The target was the NADH-dependent formate dehydrogenase delta subunit FdsD, from unclassified Porticoccaceae.

Target sequence: MPDSKRQRLVSQVNQIALNMSANGSEEMVADQVAQHLDKFWAPPMKDLITEQPGNEDIGLTSIGQMAVGNLLKILEKKQT

Starting minibinder: DLLVKDPNTNHLAMINGLESDESWAVTLFHKDKNGRLIPIFSKRDLKSEKEAIKAAEKEAKKLGIKKVYLQVTAFD

None of these binders was made or tested, so every structure and outcome here is a prediction.

## Candidate 1

The Asn16→Ile form of the binder was predicted to grip the target less tightly. In the starting design, our first template, Asn16 on strand 1 hydrogen-bonded to the backbone of target Phe40 and lay against target Trp41. Isoleucine gave no reliable pose, perhaps because its branched, nonpolar side chain fitted poorly there. The template stayed.

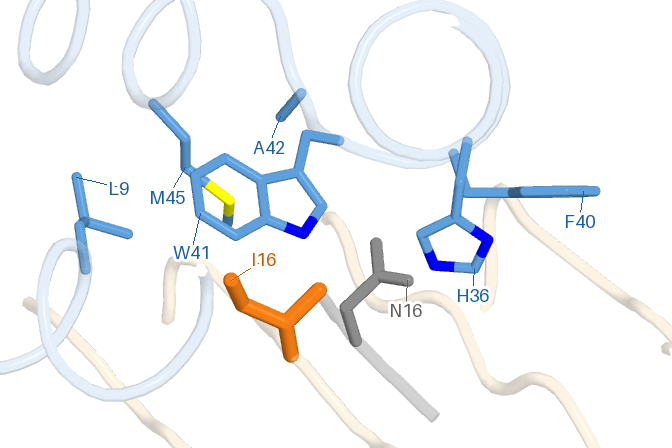
Asn16→Ile near target Phe40 and Trp41, with the old side chain gray, the new one orange and target residues blue. Here and below, any dashes link polar atoms that lie close in one sampled model; the text follows the consensus of the predictions, so the two can differ.

## Candidate 2

In silico, Asn16→Pro/Leu18→Met lowered affinity for the target and was set aside. Leu18, also on strand 1, had rested on target Ala42 and Pro44. Proline can disrupt a strand, but with paired changes and no dependable pose, neither could take the blame alone.

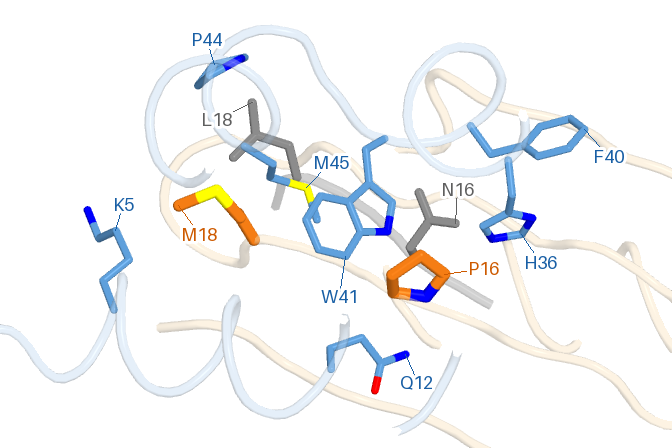
Asn16→Pro/Leu18→Met beside target Phe40, Trp41, Pro44 and Met45.

## Candidate 3

Under Phe29→Leu, predicted affinity hardly moved, so the template stood. The smaller side chain on strand 2 lost its hold on target Met20. Binder Met14 also left target Ile16 and His36, and binder Leu18 left target Ala42. The contacts did not explain why this cost so little.

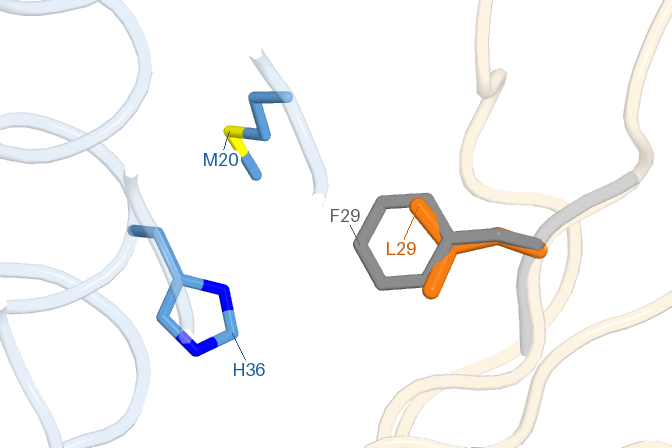
Phe29→Leu with target Met20 and His36.

## Candidate 4

The computed call for Arg36→Leu/Ser42→Met was that binding went down. On strand 3, Arg36 had leaned on target Asn23, and Ser42 on target Phe40. Both became hydrophobic, and the complex could not be modelled with confidence. Their effects were inseparable, and neither was kept.

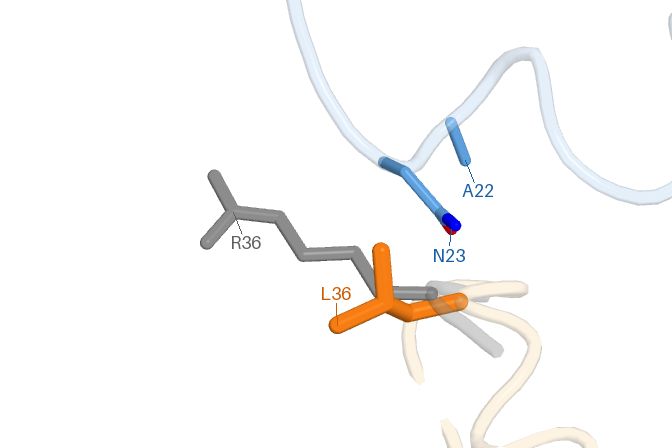
Arg36→Leu beside target Ala22 and Asn23.

## Candidate 5

The modelled interaction between the target and the Asp21→Tyr variant benefited. The aspartate, in a binder loop, had no stable partner, whereas tyrosine reached target Pro44 and Met45, a nonpolar patch that plausibly suited a ring.

The pose shifted too. Binder Leu18 traded target Ala42 and Pro44 for Arg8 and Leu9, the backbone of binder Gly17 hydrogen-bonded to target Gln12, and binder Asn16 lost its bond to target Phe40. This became the template.

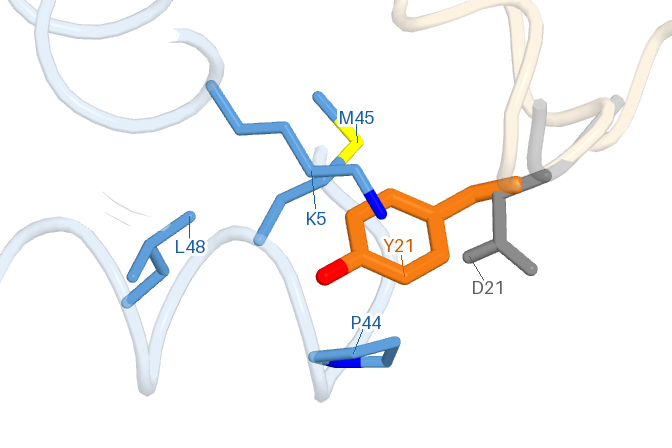
Asp21→Tyr near target Pro44 and Met45, with the old binder laid onto the new pose.

## Candidate 6

The Asn16→Pro form was predicted to grip far less tightly, and was dropped. No trustworthy pose emerged. In this template Asn16 had simply touched target Gln12, so losing the bond to target Phe40 could not be the cause. More likely, proline, being rigid and lacking a backbone NH, disturbed strand 1.

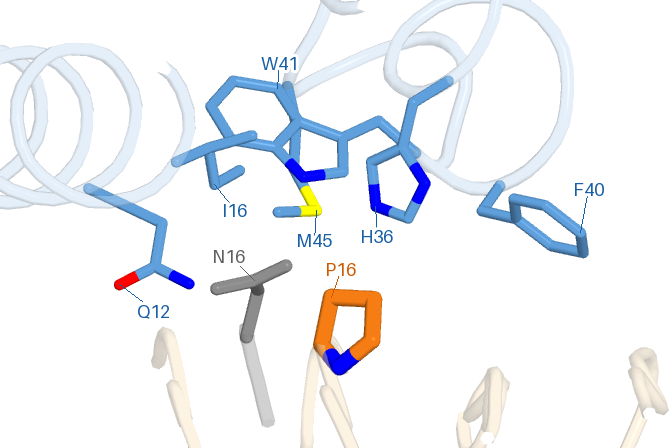
Asn16→Pro among target Gln12, Phe40 and Trp41.

## Candidate 7

In silico, Thr73→Phe raised affinity greatly. Threonine on strand 4 had met target Gln12 and Gln15; phenylalanine kept both and reached target Ile16, probably burying more nonpolar surface along that helix.

Meanwhile, binder Asn16 regained its bond to target Phe40, binder Leu18 returned from target Arg8 and Leu9 to Ala42 and Pro44, and binder Gly17 released target Gln12. This candidate took over as the template.

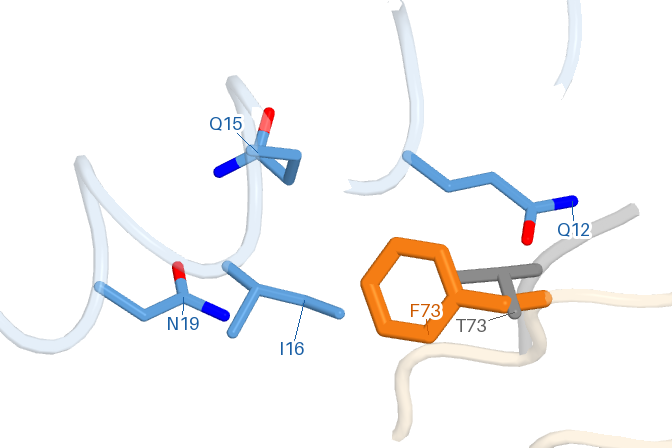
Thr73→Phe against target Gln12, Gln15 and Ile16, with the old binder laid onto the new pose.

## Candidate 8

Under Gln71→Tyr/Phe75→Asp, predicted affinity moved sharply downward, and the pair was discarded. On strand 4, Gln71 had hydrogen-bonded to target Asn19, while Phe75 had nestled among target Lys5, Arg8, Leu9, Met45 and Leu48. A charge in that largely greasy site may have been costly, but the pose was uncertain and the bulky tyrosine could also have contributed.

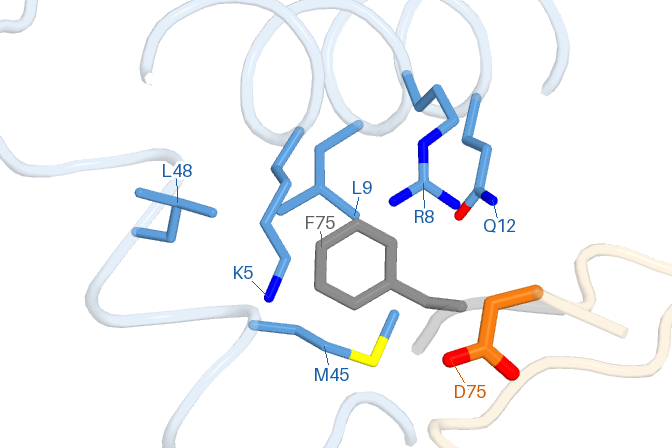
Phe75→Asp near target Leu9, Met45 and Leu48, with the variant laid onto the earlier pose.

## Candidate 9

For Asn16→Trp, the computed call was that binding fell steeply. Tryptophan still bonded to the backbone of target Phe40, still touched target Phe40 and Trp41, and added target His36. However, binder Met14 lost that histidine and binder Phe75 lost target Leu48. The large ring may have crowded the interface, and the template kept asparagine.

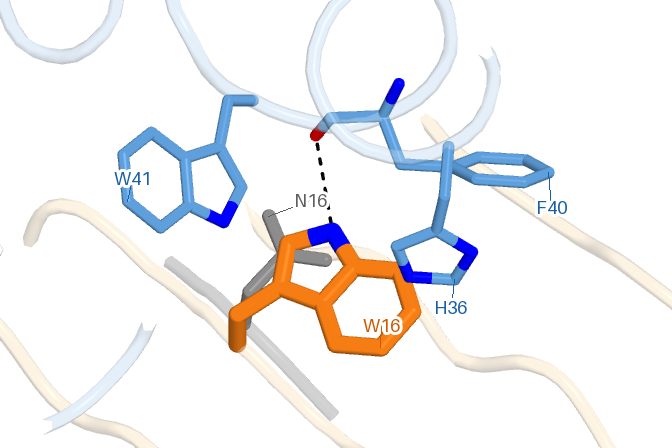
Asn16→Trp with target His36, Phe40 and Trp41.

## Candidate 10

The modelled interaction with the Leu37→Val/Ala74→Pro variant was essentially unaffected. Valine on strand 3 gave up target Asn19 but kept target Met20. The backbone hydrogen bonds from binder positions 37 and 74, to target Asn23 and Gln12 respectively, survived, which may explain the tolerance. Binder Arg36 gained target Ala22, and binder Phe75 swapped packing against target Arg8 for a backbone bond to it. The template stayed.

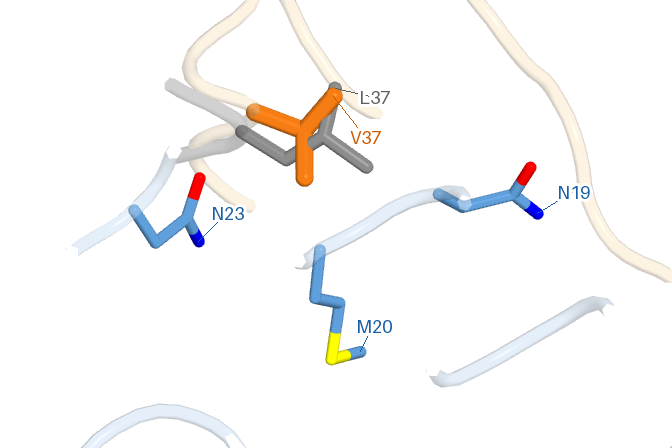
Leu37→Val beside target Asn19, Met20 and Asn23.

## Candidate 11

The Phe75→Ile form was expected to grip about as tightly, and was not adopted. Isoleucine lost target Lys5, Arg8 and Leu48 but held Leu9 and Met45, while binder Asp76 gained a backbone bond to target Lys5. Covering that leucine and methionine seemed to matter more than having a ring.

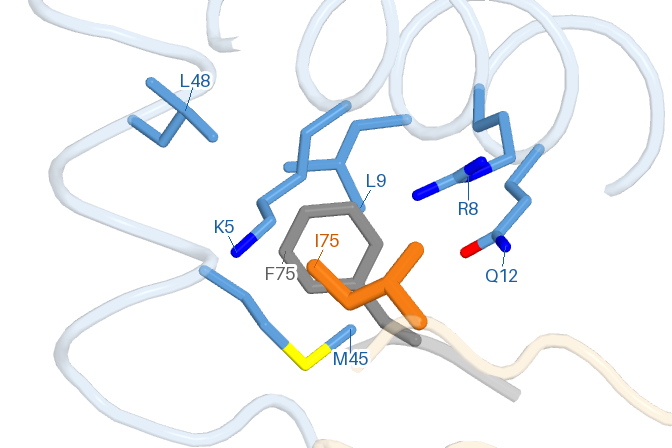
Phe75→Ile near target Lys5, Leu9, Met45 and Leu48.

## Candidate 12

In silico, Phe75→Tyr/Asp76→Leu lowered affinity and was left behind. Tyrosine retained target Lys5, Leu9 and Met45 but not Arg8 or Leu48. At the binder's end, leucine abolished the salt bridge to target Arg8 and found no lasting partner. Either the lost charge or the added hydroxyl could have been responsible.

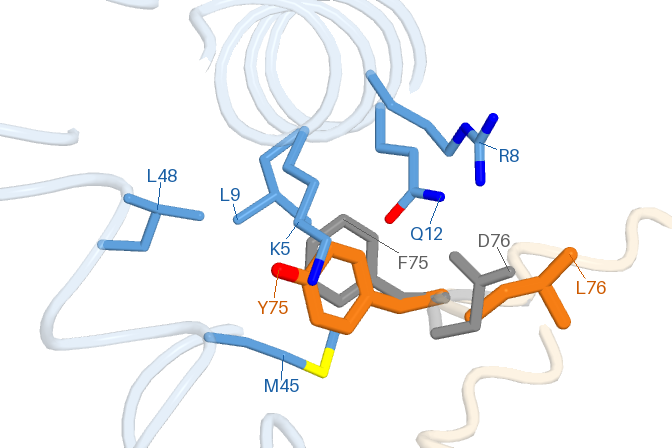
Phe75→Tyr/Asp76→Leu with target Lys5, Arg8, Leu9 and Met45.

## Candidate 13

Under Leu18→Phe/Tyr21→Ile, predicted affinity moved upward. Phe18 covered target Ala42, Pro44 and Met45, as leucine had. Ile21 only grazed target Ala42, where tyrosine had rested on Pro44, and binder Phe75 slipped off target Arg8. A ring on strand 1 may have filled this nonpolar patch better, though neither change was tried alone. Both entered the template.

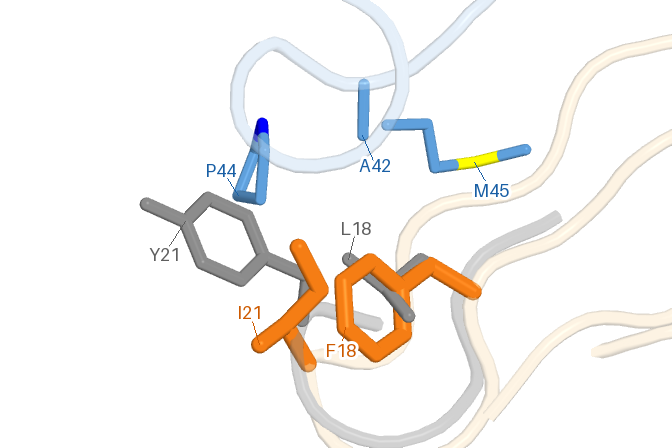
Leu18→Phe/Tyr21→Ile by target Ala42, Pro44 and Met45.

## Candidate 14

The computed call for Arg36→Leu was that binding dropped a long way. Arginine had lain against Asn23 in a target loop, and leucine left no convincing pose. That modest contact hardly explained so large a loss, although a long, charged side chain may have suited the polar setting. Arginine stayed.

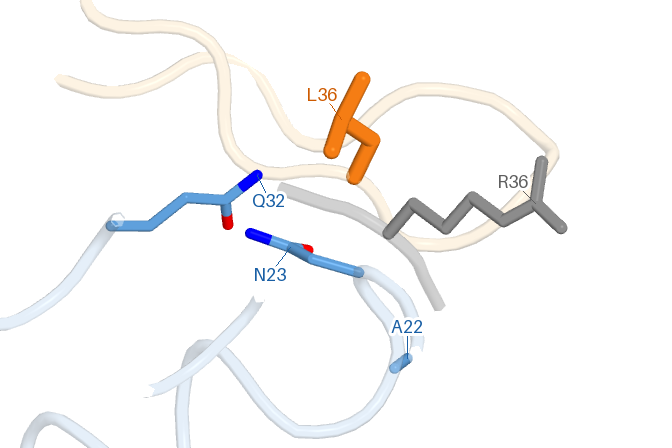
Arg36→Leu near target Ala22, Asn23 and Gln32.

## Candidate 15

The modelled interaction with the Asn16→Pro variant suffered badly, leaving the template unchanged. This time Asn16 had been bonded to the backbone of target Phe40 and touching target Trp41. Proline again yielded no credible pose, consistent with trouble in the strand itself.

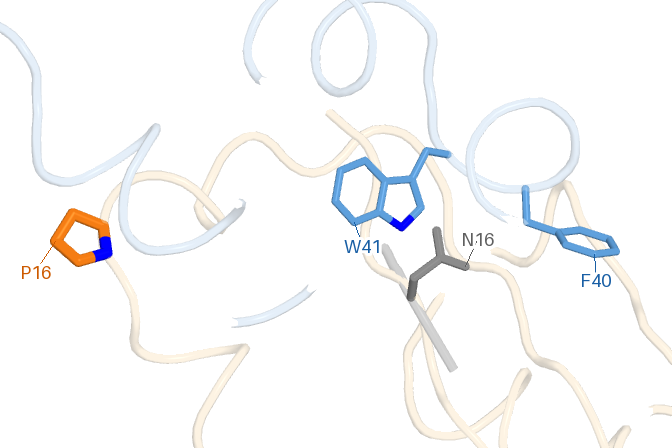
Asn16→Pro beside target Phe40 and Trp41, with the variant laid onto the earlier pose.

## Candidate 16

The Arg36→Trp form was predicted to grip far less tightly and was not kept. With tryptophan replacing the arginine beside target Asn23, the binder could not be placed reliably. Both a ring and leucine had now fared poorly, suggesting a need for charge or flexibility that hydrophobic bulk could not meet.

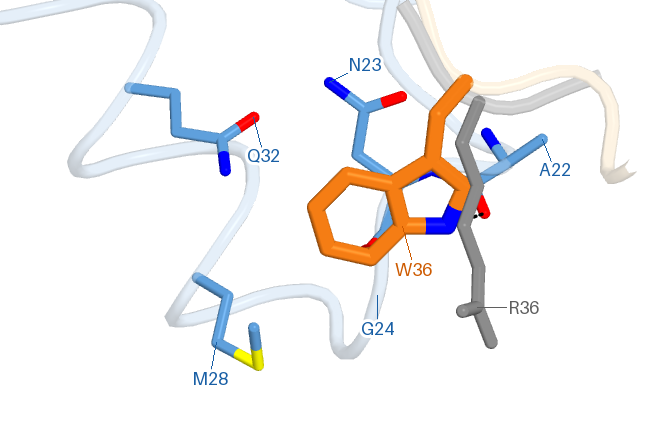
Arg36→Trp among target Ala22, Asn23, Met28 and Gln32.

## What the predictions favored

The best design overall was candidate 13: DLLVKDPNTNHLAMINGFESIESWAVTLFHKDKNGRLIPIFSKRDLKSEKEAIKAAEKEAKKLGIKKVYLQVFAFD

It differed from the start by Leu18→Phe/Asp21→Ile/Thr73→Phe and was predicted to bind far better, with a confidently modelled interface.

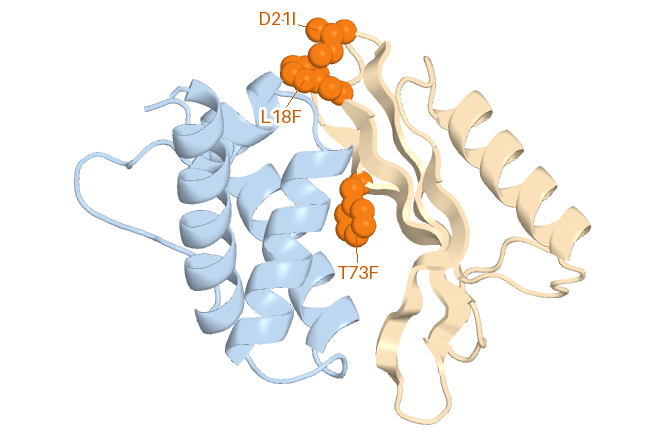
The whole final complex, with the target pale blue, the binder pale orange and side chains that differ from the start as orange spheres.

The predictions favored hydrophobic cover, most clearly from binder Phe73 against target Gln12, Gln15 and Ile16. They also favored binder Phe18 over target Ala42, Pro44 and Met45, in combination with binder Ile21, and either phenylalanine or isoleucine at binder position 75 against target Leu9 and Met45.

Among polar residues, they favored the binder's compact Asn16 at the backbone of target Phe40, its Arg36 beside target Asn23 and, less certainly, its Gln71 and Asp76. Binder Leu12, Met14, Ala25, Leu37, Ser42 and Arg44 also lined the interface but were never varied alone.

What the predictions disfavored in the binder was proline, isoleucine or tryptophan at position 16, leucine or tryptophan at 36, and possibly a negative charge at 75.